Editing a minibinder against a MazG domain protein

The target was a MazG nucleotide pyrophosphohydrolase domain-containing protein from Bacillales.

Target sequence: MNSMNELTERIEDWAIEKKLHVADPTKQILKLGEEYGELCQGMVKSVYDLVIDSIGDMYVVLTILSKQLGVDIQRCTEVAYSEIKDRKGEMINGVFVKQQDIKETSSVDEKSSQRKYHPWQPL

Starting binder sequence: QIPVNEDGNFLPPEERKALLRHMRDLNRRLLAFGREYARQGGDSPEVQRIIRRFEEYLRDALDDLAAMQ

Modelled complex:
């Protein structure tokens, strides 16, 4: 029951049952803006539950939007992953910088791009 | 749990300020978008609730930015 694919199918079935899949996608884009604002609030106010809820809600909104647009959310995700799976680069000052955007230096390699760096943790 | 800084916040002060400026600017645009959507025939109780959320986010960002002066 708890695979991401199963959750996505349940969200899609729920949306179809409620007829949300035929609702106006422009309104759904407005709802996405609301959830993004909630995420920003959680980050600014340091409210853990708000951040977690916002991430989940944004996925639900995107899943419903995909149905409204007649696209498959799994297909959209596969396309996105295919664009990043072999991407090279490194974290510089908390920002991932693609290999081609790095100034010519000796510091760039694949190990740098694989390090986990979070802006919330001091260097 | 989400890691926090020395002051107990998720983000350092400069990143919080930058995000607050982003929230201010974004919510001004989202308000304009939502209000136009409502005016063009999309108005509903749900759309009005969303517009009020954008108003709340904007006011909160402005208040927080003022407090960080």
């Amino acid at each position: 029951m708890n695979s991401m694919n199963e959750l996505t199918e349940r969200i899609e079935d729920w949306a179809i049952e409620k007829k949300l899949h035929v609702a106006d996608p422009t309104k759904q884009i407005l709802k996405l803006g609301e959830e993004y604002g909630e995420l920003c609030q959680g980050m600014v106010k340091s409210v853990y539950d708000l951040v977690i809820d916002s991430i989940g809600d944004m996925y639900v909104v995107l899943t419903i939007l995909s149905k409204q647009l007649g696209v498959d959310i799994q297909r959209c995700t596969e396309v996105a992953y295919s664009e990043i799976k072999d991407r090279k680069g490194e974290m510089i000052n908390g920002v991932f910088v693609k290999q081609q955007d790095i100034k010519e230096t000796s510091s760039v390699d694949e190990k740098s791009s694989q390090r986990k760096y979070h802006p919330w943790q001091p260097l | 749990q989400i890691p926090v800084n020395e002051d107990g916040n998720f983000l350092p002060p400069e990143e919080r300020k930058a995000l607050l400026r982003h929230m201010r600017d974004l919510n001004r645009r989202l308000l304009a978008f939502g209000r136009e959507y409502a005016r063009q025939g999309g108005d509903s109780p749900e759309v009005q609730r969303i517009i009020r959320r954008f108003e709340e986010y904007l006011r909160d960002a402005l208040d927080d930015l003022a407090a960080m002066q």

All structures and binding effects described here were predicted by computation, and none is an experimental finding.

Step 1. F10P+E46R was worth a look because it severely impaired predicted binding. In the starting design, the first parent, loop residue F10 lay against target M43, S46, V47 and Y48 and made a backbone hydrogen bond to S46. Binder E46, in helix 2, formed salt bridges with target K27 and K31. The variant could not be placed reliably on the target. Losing the aromatic ring and bringing a positive charge toward lysines were both plausible causes. The parent was kept.

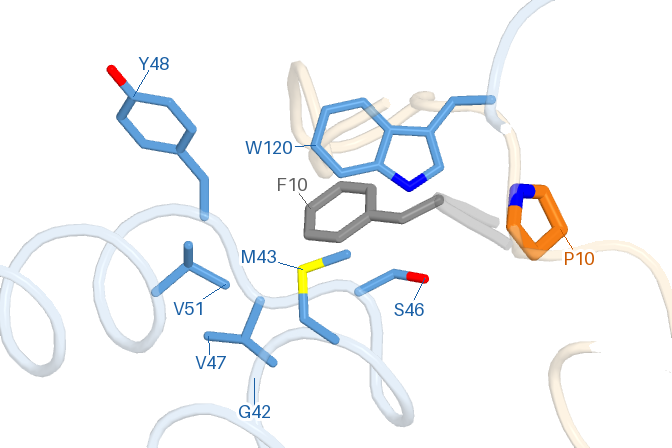
F10P, with the variant laid onto the parent's pose, showing the old side chain in gray, the new one in orange and target residues including M43, S46, V47 and Y48 in blue. Dashes in these pictures mark polar contacts in a single prediction; the description keeps to bonds found in a majority of the models.

Step 2. Predicted affinity for the M23I+L30S variant went down. In binder helix 1, M23 had touched target C40, Q41 and V44, whereas the shorter, branched isoleucine missed Q41. Binder L30 had covered target G33, where serine made no lasting contact. Binder R16 gained a hydrogen bond to the target V44 backbone, but binder D60 lost its bond to target Q41. Thinner hydrophobic packing at either edited site may have been responsible, and both edits were dropped.

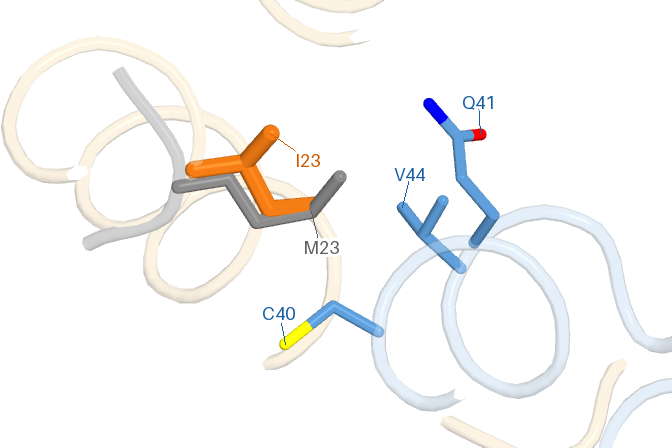
M23I beside target C40, Q41 and V44.

Step 3. Relative to the parent, L19M+Y57A gave a roughly equivalent binder in the prediction. Methionine preserved the helix 1 contacts with target C40 and V44. In helix 2, alanine gave up the tyrosine's packing against target G37, E38 and Q41 and its hydrogen bonds to the target backbone at E34 and E38. New packing elsewhere, including binder F33 on target I29, may have compensated. Neither edit was carried forward.

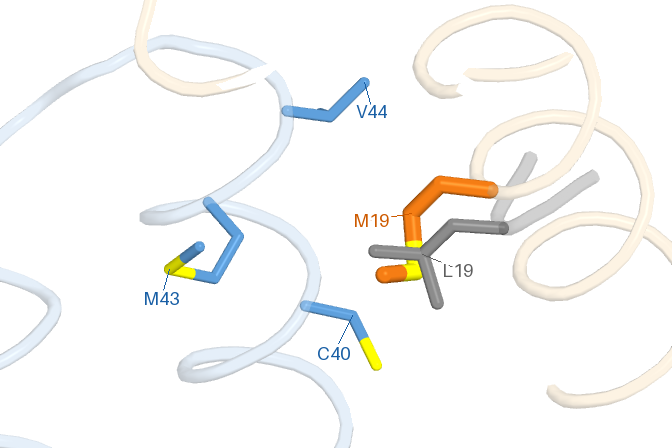
L19M beside target C40, M43 and V44.

Step 4. For Y57W, the predicted call was enhanced binding. Tryptophan gave up the tyrosine's hydrogen bonds but lay across target E34 as well as G37, E38 and Q41. Glycine leaves a shallow hollow on a helix surface, which the broad indole ring probably covered well. Together with step 3, this suggested that the tyrosine's hydrogen bonds were dispensable. The Y57W variant became the parent.

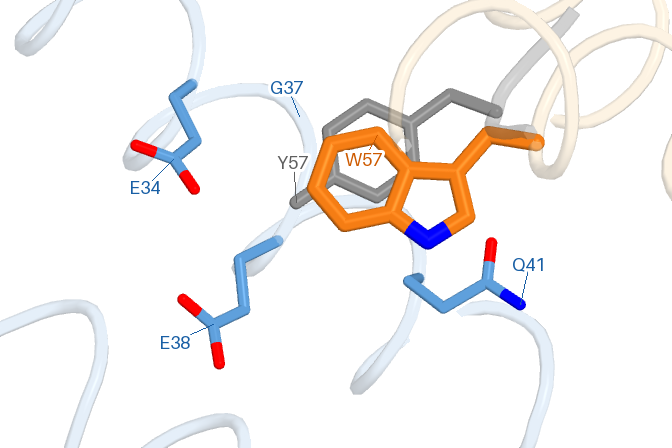
Y57W with target E34, G37, E38 and Q41.

Step 5. F10I+L19Y merited attention because it greatly weakened modelled binding. Isoleucine kept the loop's backbone hydrogen bond to target S46 and most of its packing, losing target V47 and reaching W120. Tyrosine at binder position 19 added target M43 to the existing C40 and V44 contacts. These contacts did not explain so large a fall, and the parent stayed.

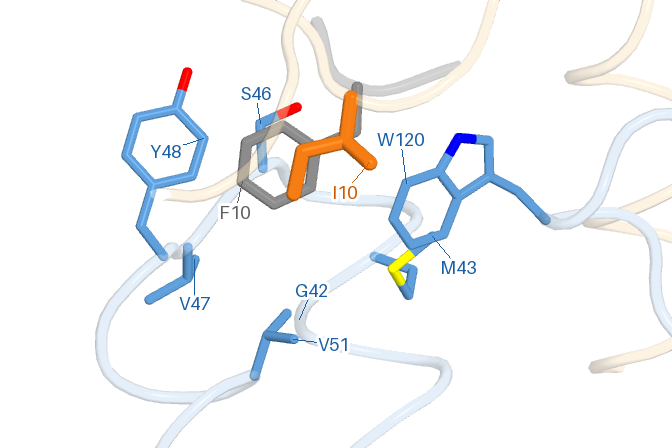
F10I among target residues including M43, S46, V47, Y48 and W120.

Step 6. Computed affinity fell for the F33D+E46S variant. F33, in binder helix 1, had rested on target T26, I29 and L30, a largely nonpolar patch that aspartate did not engage. At binder position 46, serine replaced the salt bridge to target K27 with a hydrogen bond. Either the lost hydrophobic cover or the lost charge pairing could have accounted for the result. The pair was discarded.

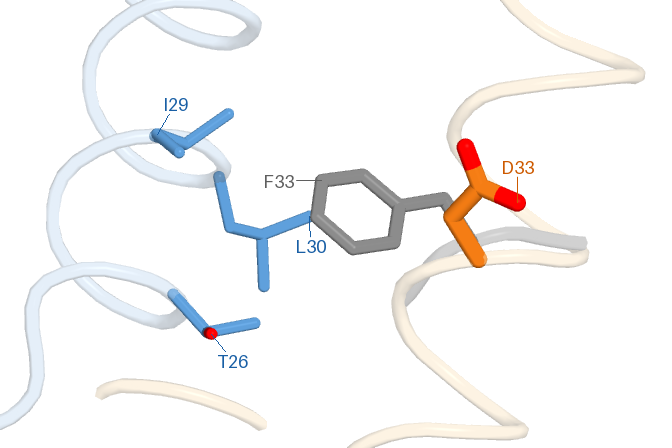
F33D with target T26, I29 and L30.

Step 7. Compared with the parent, I50F was predicted to make a far poorer binder. The helix 2 isoleucine had sat against target L30 and E34, and phenylalanine also reached target K31. Its neighbours lost ground, however: binder E46 lost its salt bridge to target K27, binder R53 its packing on target E34, and binder F54 its packing on target L30. The ring probably crowded a site that isoleucine already filled, and I50 remained.

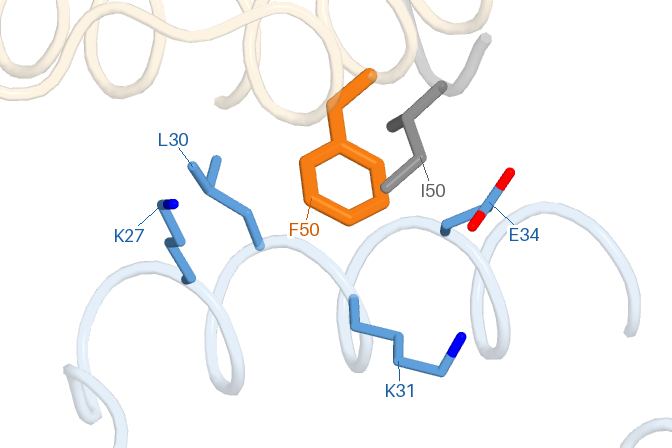
I50F with target K27, L30, K31 and E34.

Step 8. Next came L11E+L30G, and the prediction was sharply reduced binding. Binder loop residue L11 had nestled against target M43 and W120, while glutamate only grazed M43. Glycine at binder position 30 removed the side chain covering target G33. A charge beside nonpolar residues, an unfilled space or a less stable helix could each have contributed. Neither edit was kept.

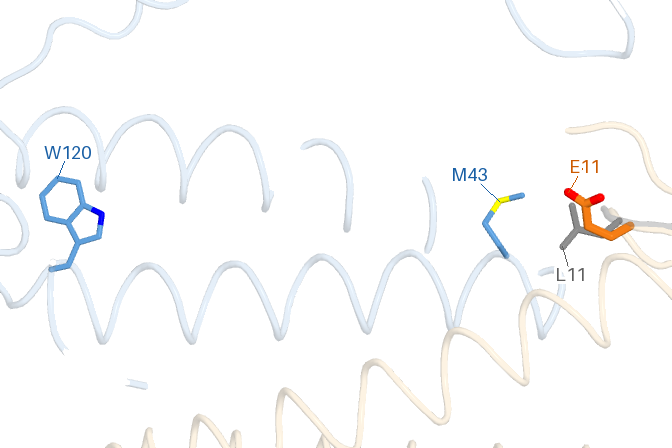
L11E near target M43 and W120.

Step 9. K17E+L30F was of interest because it impaired predicted binding. Binder position 17, in helix 1, had no persistent contact with the target as either lysine or glutamate. Phenylalanine at binder position 30 retained target G33 and added Y36. The contacts offered no clear reason for the decline, and the parent was unchanged.

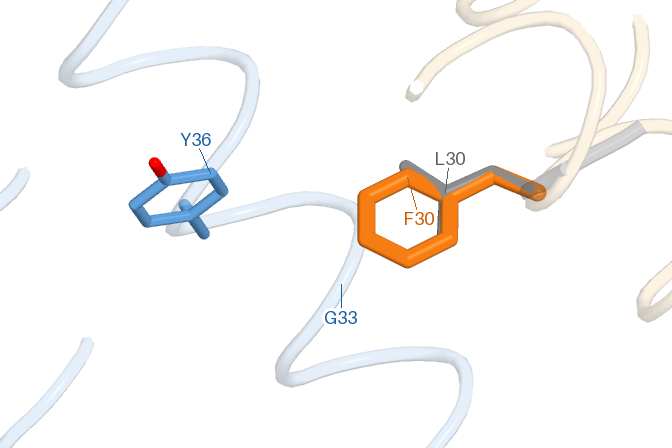
L30F beside target G33 and Y36.

Step 10. Predicted affinity for the H22I+F54K variant dropped steeply. H22 in binder helix 1 had hydrogen-bonded to target Y36, and F54 in helix 2 had pressed against target L30, G33 and E34. No dependable bound arrangement emerged for the variant. An isoleucine side chain cannot make that hydrogen bond, and lysine is costly to bury in place of a ring, so either edit may have done the damage. Both were left behind.

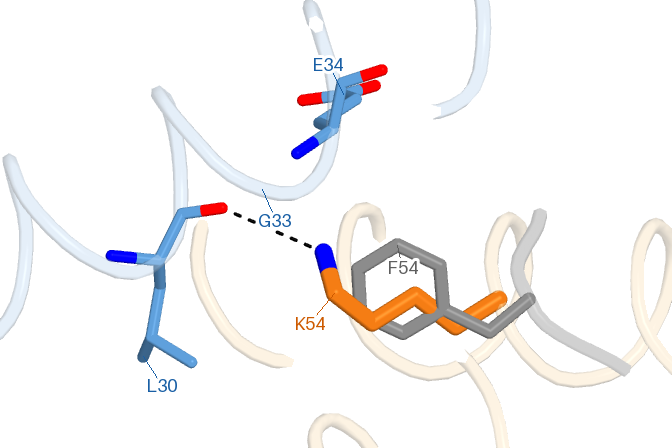
F54K with target L30, G33 and E34.

Step 11. Against the parent, L11H+H22E made a much poorer binder in the model. The edits replaced the leucine touching target M43 and W120 with a more polar ring, and the histidine bonded to target Y36 with an acid. The variant's placement was too uncertain to assign new contacts. Both positions had now appeared repeatedly in large predicted losses, though never edited alone. The parent was retained.

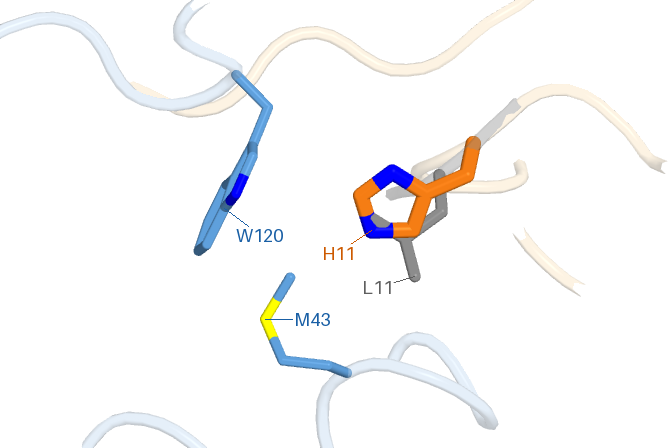
L11H, with the variant laid onto the parent's pose, near target M43 and W120.

Step 12. The predicted call on V4K+S44D was stronger binding. Both positions lay in binder loops. V4 had made no stable contact, and lysine only brushed target S46. S44 had scarcely reached target K27, whereas aspartate formed a salt bridge with it. Nearby, binder E46 gained packing on target K31, and binder R49 no longer sat close to that like charge. Better charge matching was the likeliest explanation, although neither edit was tested alone. Both entered the new parent.

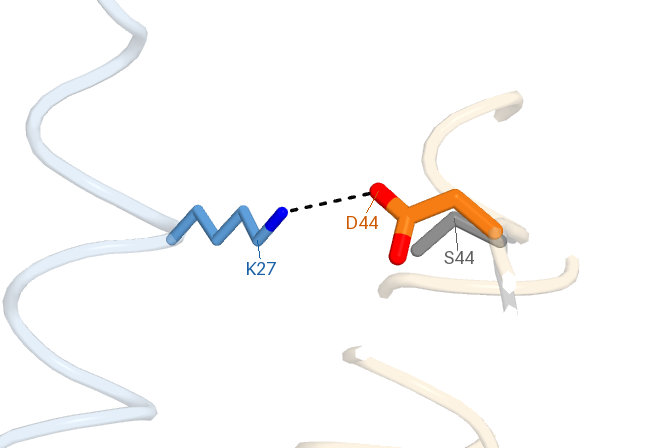
S44D beside target K27.

Step 13. K17R was worth noting because it left predicted binding about where it was. Arginine preserved the positive charge and, like lysine, made no sustained contact with the target. A conservative swap outside the interface presumably had little to act on, and it was not adopted.

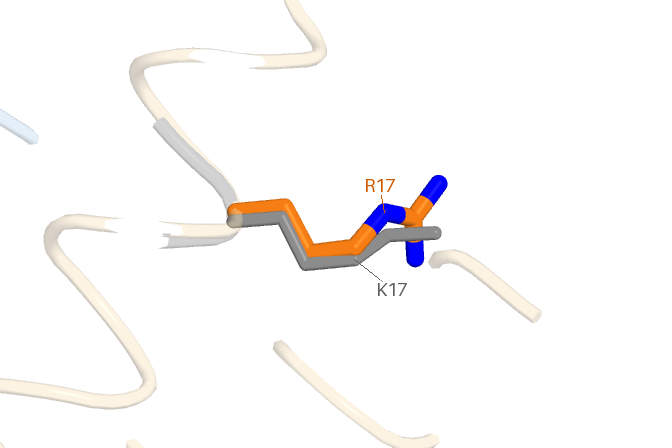
K17R, with no target residue close enough to be drawn.

Step 14. Modelled affinity for the D60W variant decreased. In the parent, this helix 2 aspartate hydrogen-bonded to target Q41 and formed a salt bridge with target K45. Tryptophan merely leaned on Q41. The residue that had suited binder position 57 apparently could not repay the loss of polar pairing one turn along the helix, so D60 stayed.

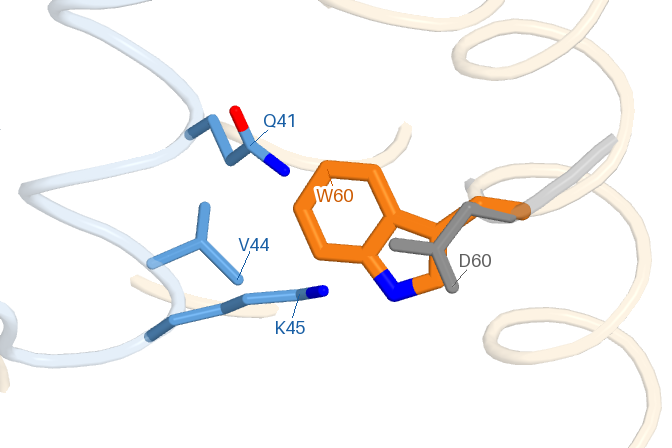
D60W, with the parent laid onto the new pose, near target Q41, V44 and K45.

Step 15. Relative to the parent, N9Y+L30W yielded a binder of about equal predicted strength. Tyrosine in the binder loop lost the asparagine's hydrogen bond to target S46 and only skimmed V44 and S46. Tryptophan extended from target G33 onto target I29 and L30, while binder F33 and I50 lost their respective contacts with those two residues. The large ring may have mostly redistributed existing packing. The parent did not change.

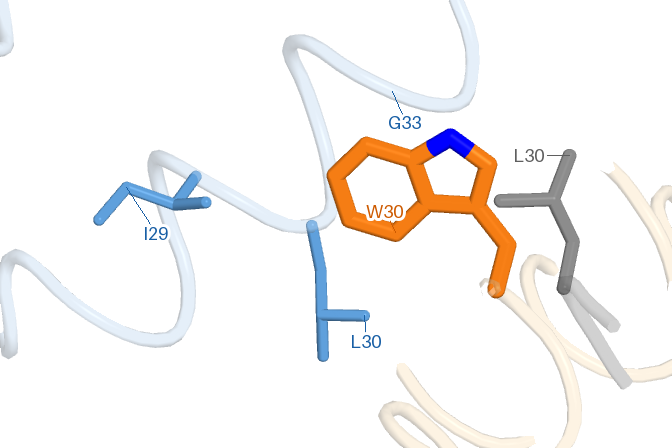
L30W with target I29, L30 and G33.

Step 16. With N9Y+L26S, the prediction was improved binding. Tyrosine again gave up the hydrogen bond to target S46. In binder helix 1, L26 had packed against target Y36, which serine hardly reached. Both edits thinned direct contact, so the contacts did not explain the gain. Step 15 shared N9Y but also altered position 30, so it did not isolate L26S. The pair was carried forward together.

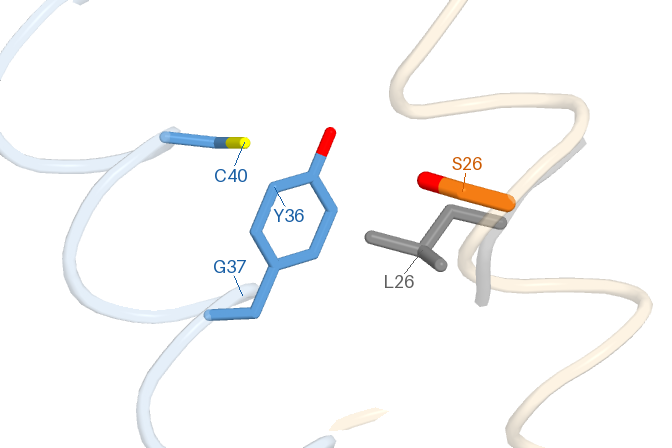
L26S near target Y36, G37 and C40.

Step 17. L19E deserved a look because it weakened computed binding. Leucine had covered target C40 and V44, while glutamate held on to V44 alone. A carboxylate probably suited this nonpolar patch poorly, consistent with the apparent tolerance of methionine in step 3. The edit was not kept.

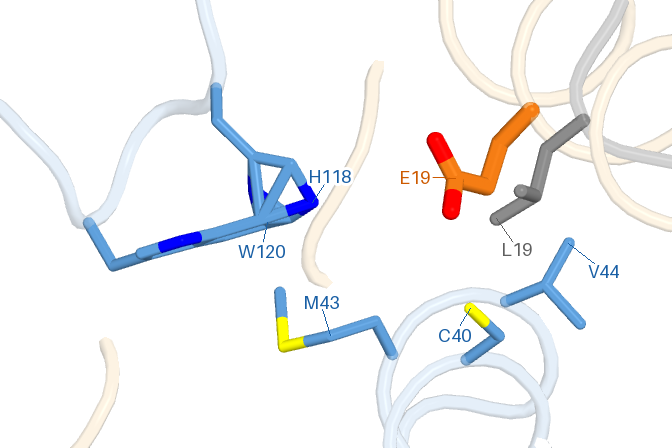
L19E among target residues including C40, M43 and V44.

The best design overall was the one from step 16, carrying V4K+N9Y+L26S+S44D+Y57W. It was predicted to bind far better than the starting design, and its interface was modelled with confidence.

Final binder sequence: QIPKNEDGYFLPPEERKALLRHMRDSNRRLLAFGREYARQGGDDPEVQRIIRRFEEWLRDALDDLAAMQ

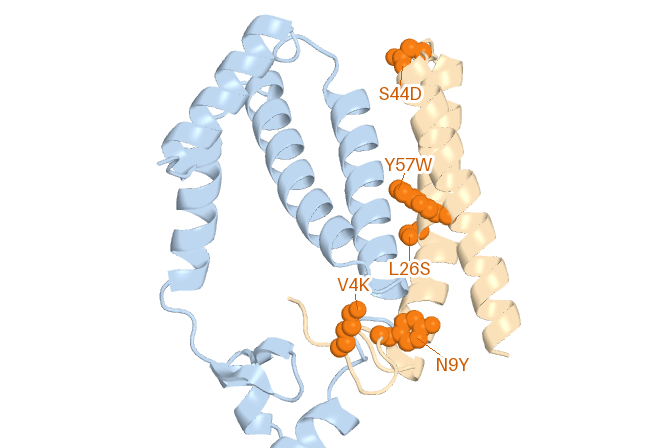
The whole final complex, with the target in pale blue, the binder in pale orange and the side chains that differ from the start as orange spheres.

For this target, the predictions favored a nonpolar strip on the binder laid along the target helix. Binder F33, I50 and F54 gathered around target L30, binder L30 covered target G33, and binder L19, L20 and M23 covered the patch at target C40 and V44. Binder I2, F10 and L11 extended the contact over target M43, Y48 and V51. The one gain traceable to a single edit came from a broad aromatic side chain, W57, over target G37.

Around that strip, the predictions favored complementary polar residues. Acidic binder D44 and E46 faced the target K27 and K31 region, basic R49 and R53 faced the target E34 and E38 region, and acidic D60 and D64 faced target K45. Binder H22 and Y37 supplied hydrogen bonds to target Y36 and D24, respectively.

The predictions argued most directly against phenylalanine at binder position 50, an acid at 19 and tryptophan in place of the acid at 60. Paired edits also cautioned, less specifically, against replacing binder F10, H22 or E46, shrinking binder L30, or putting polar or charged residues at positions 11, 33 and 54. Extra contact alone did not assure a predicted gain: a larger side chain was best judged by what it and its neighbours gave up as well as by what it newly touched.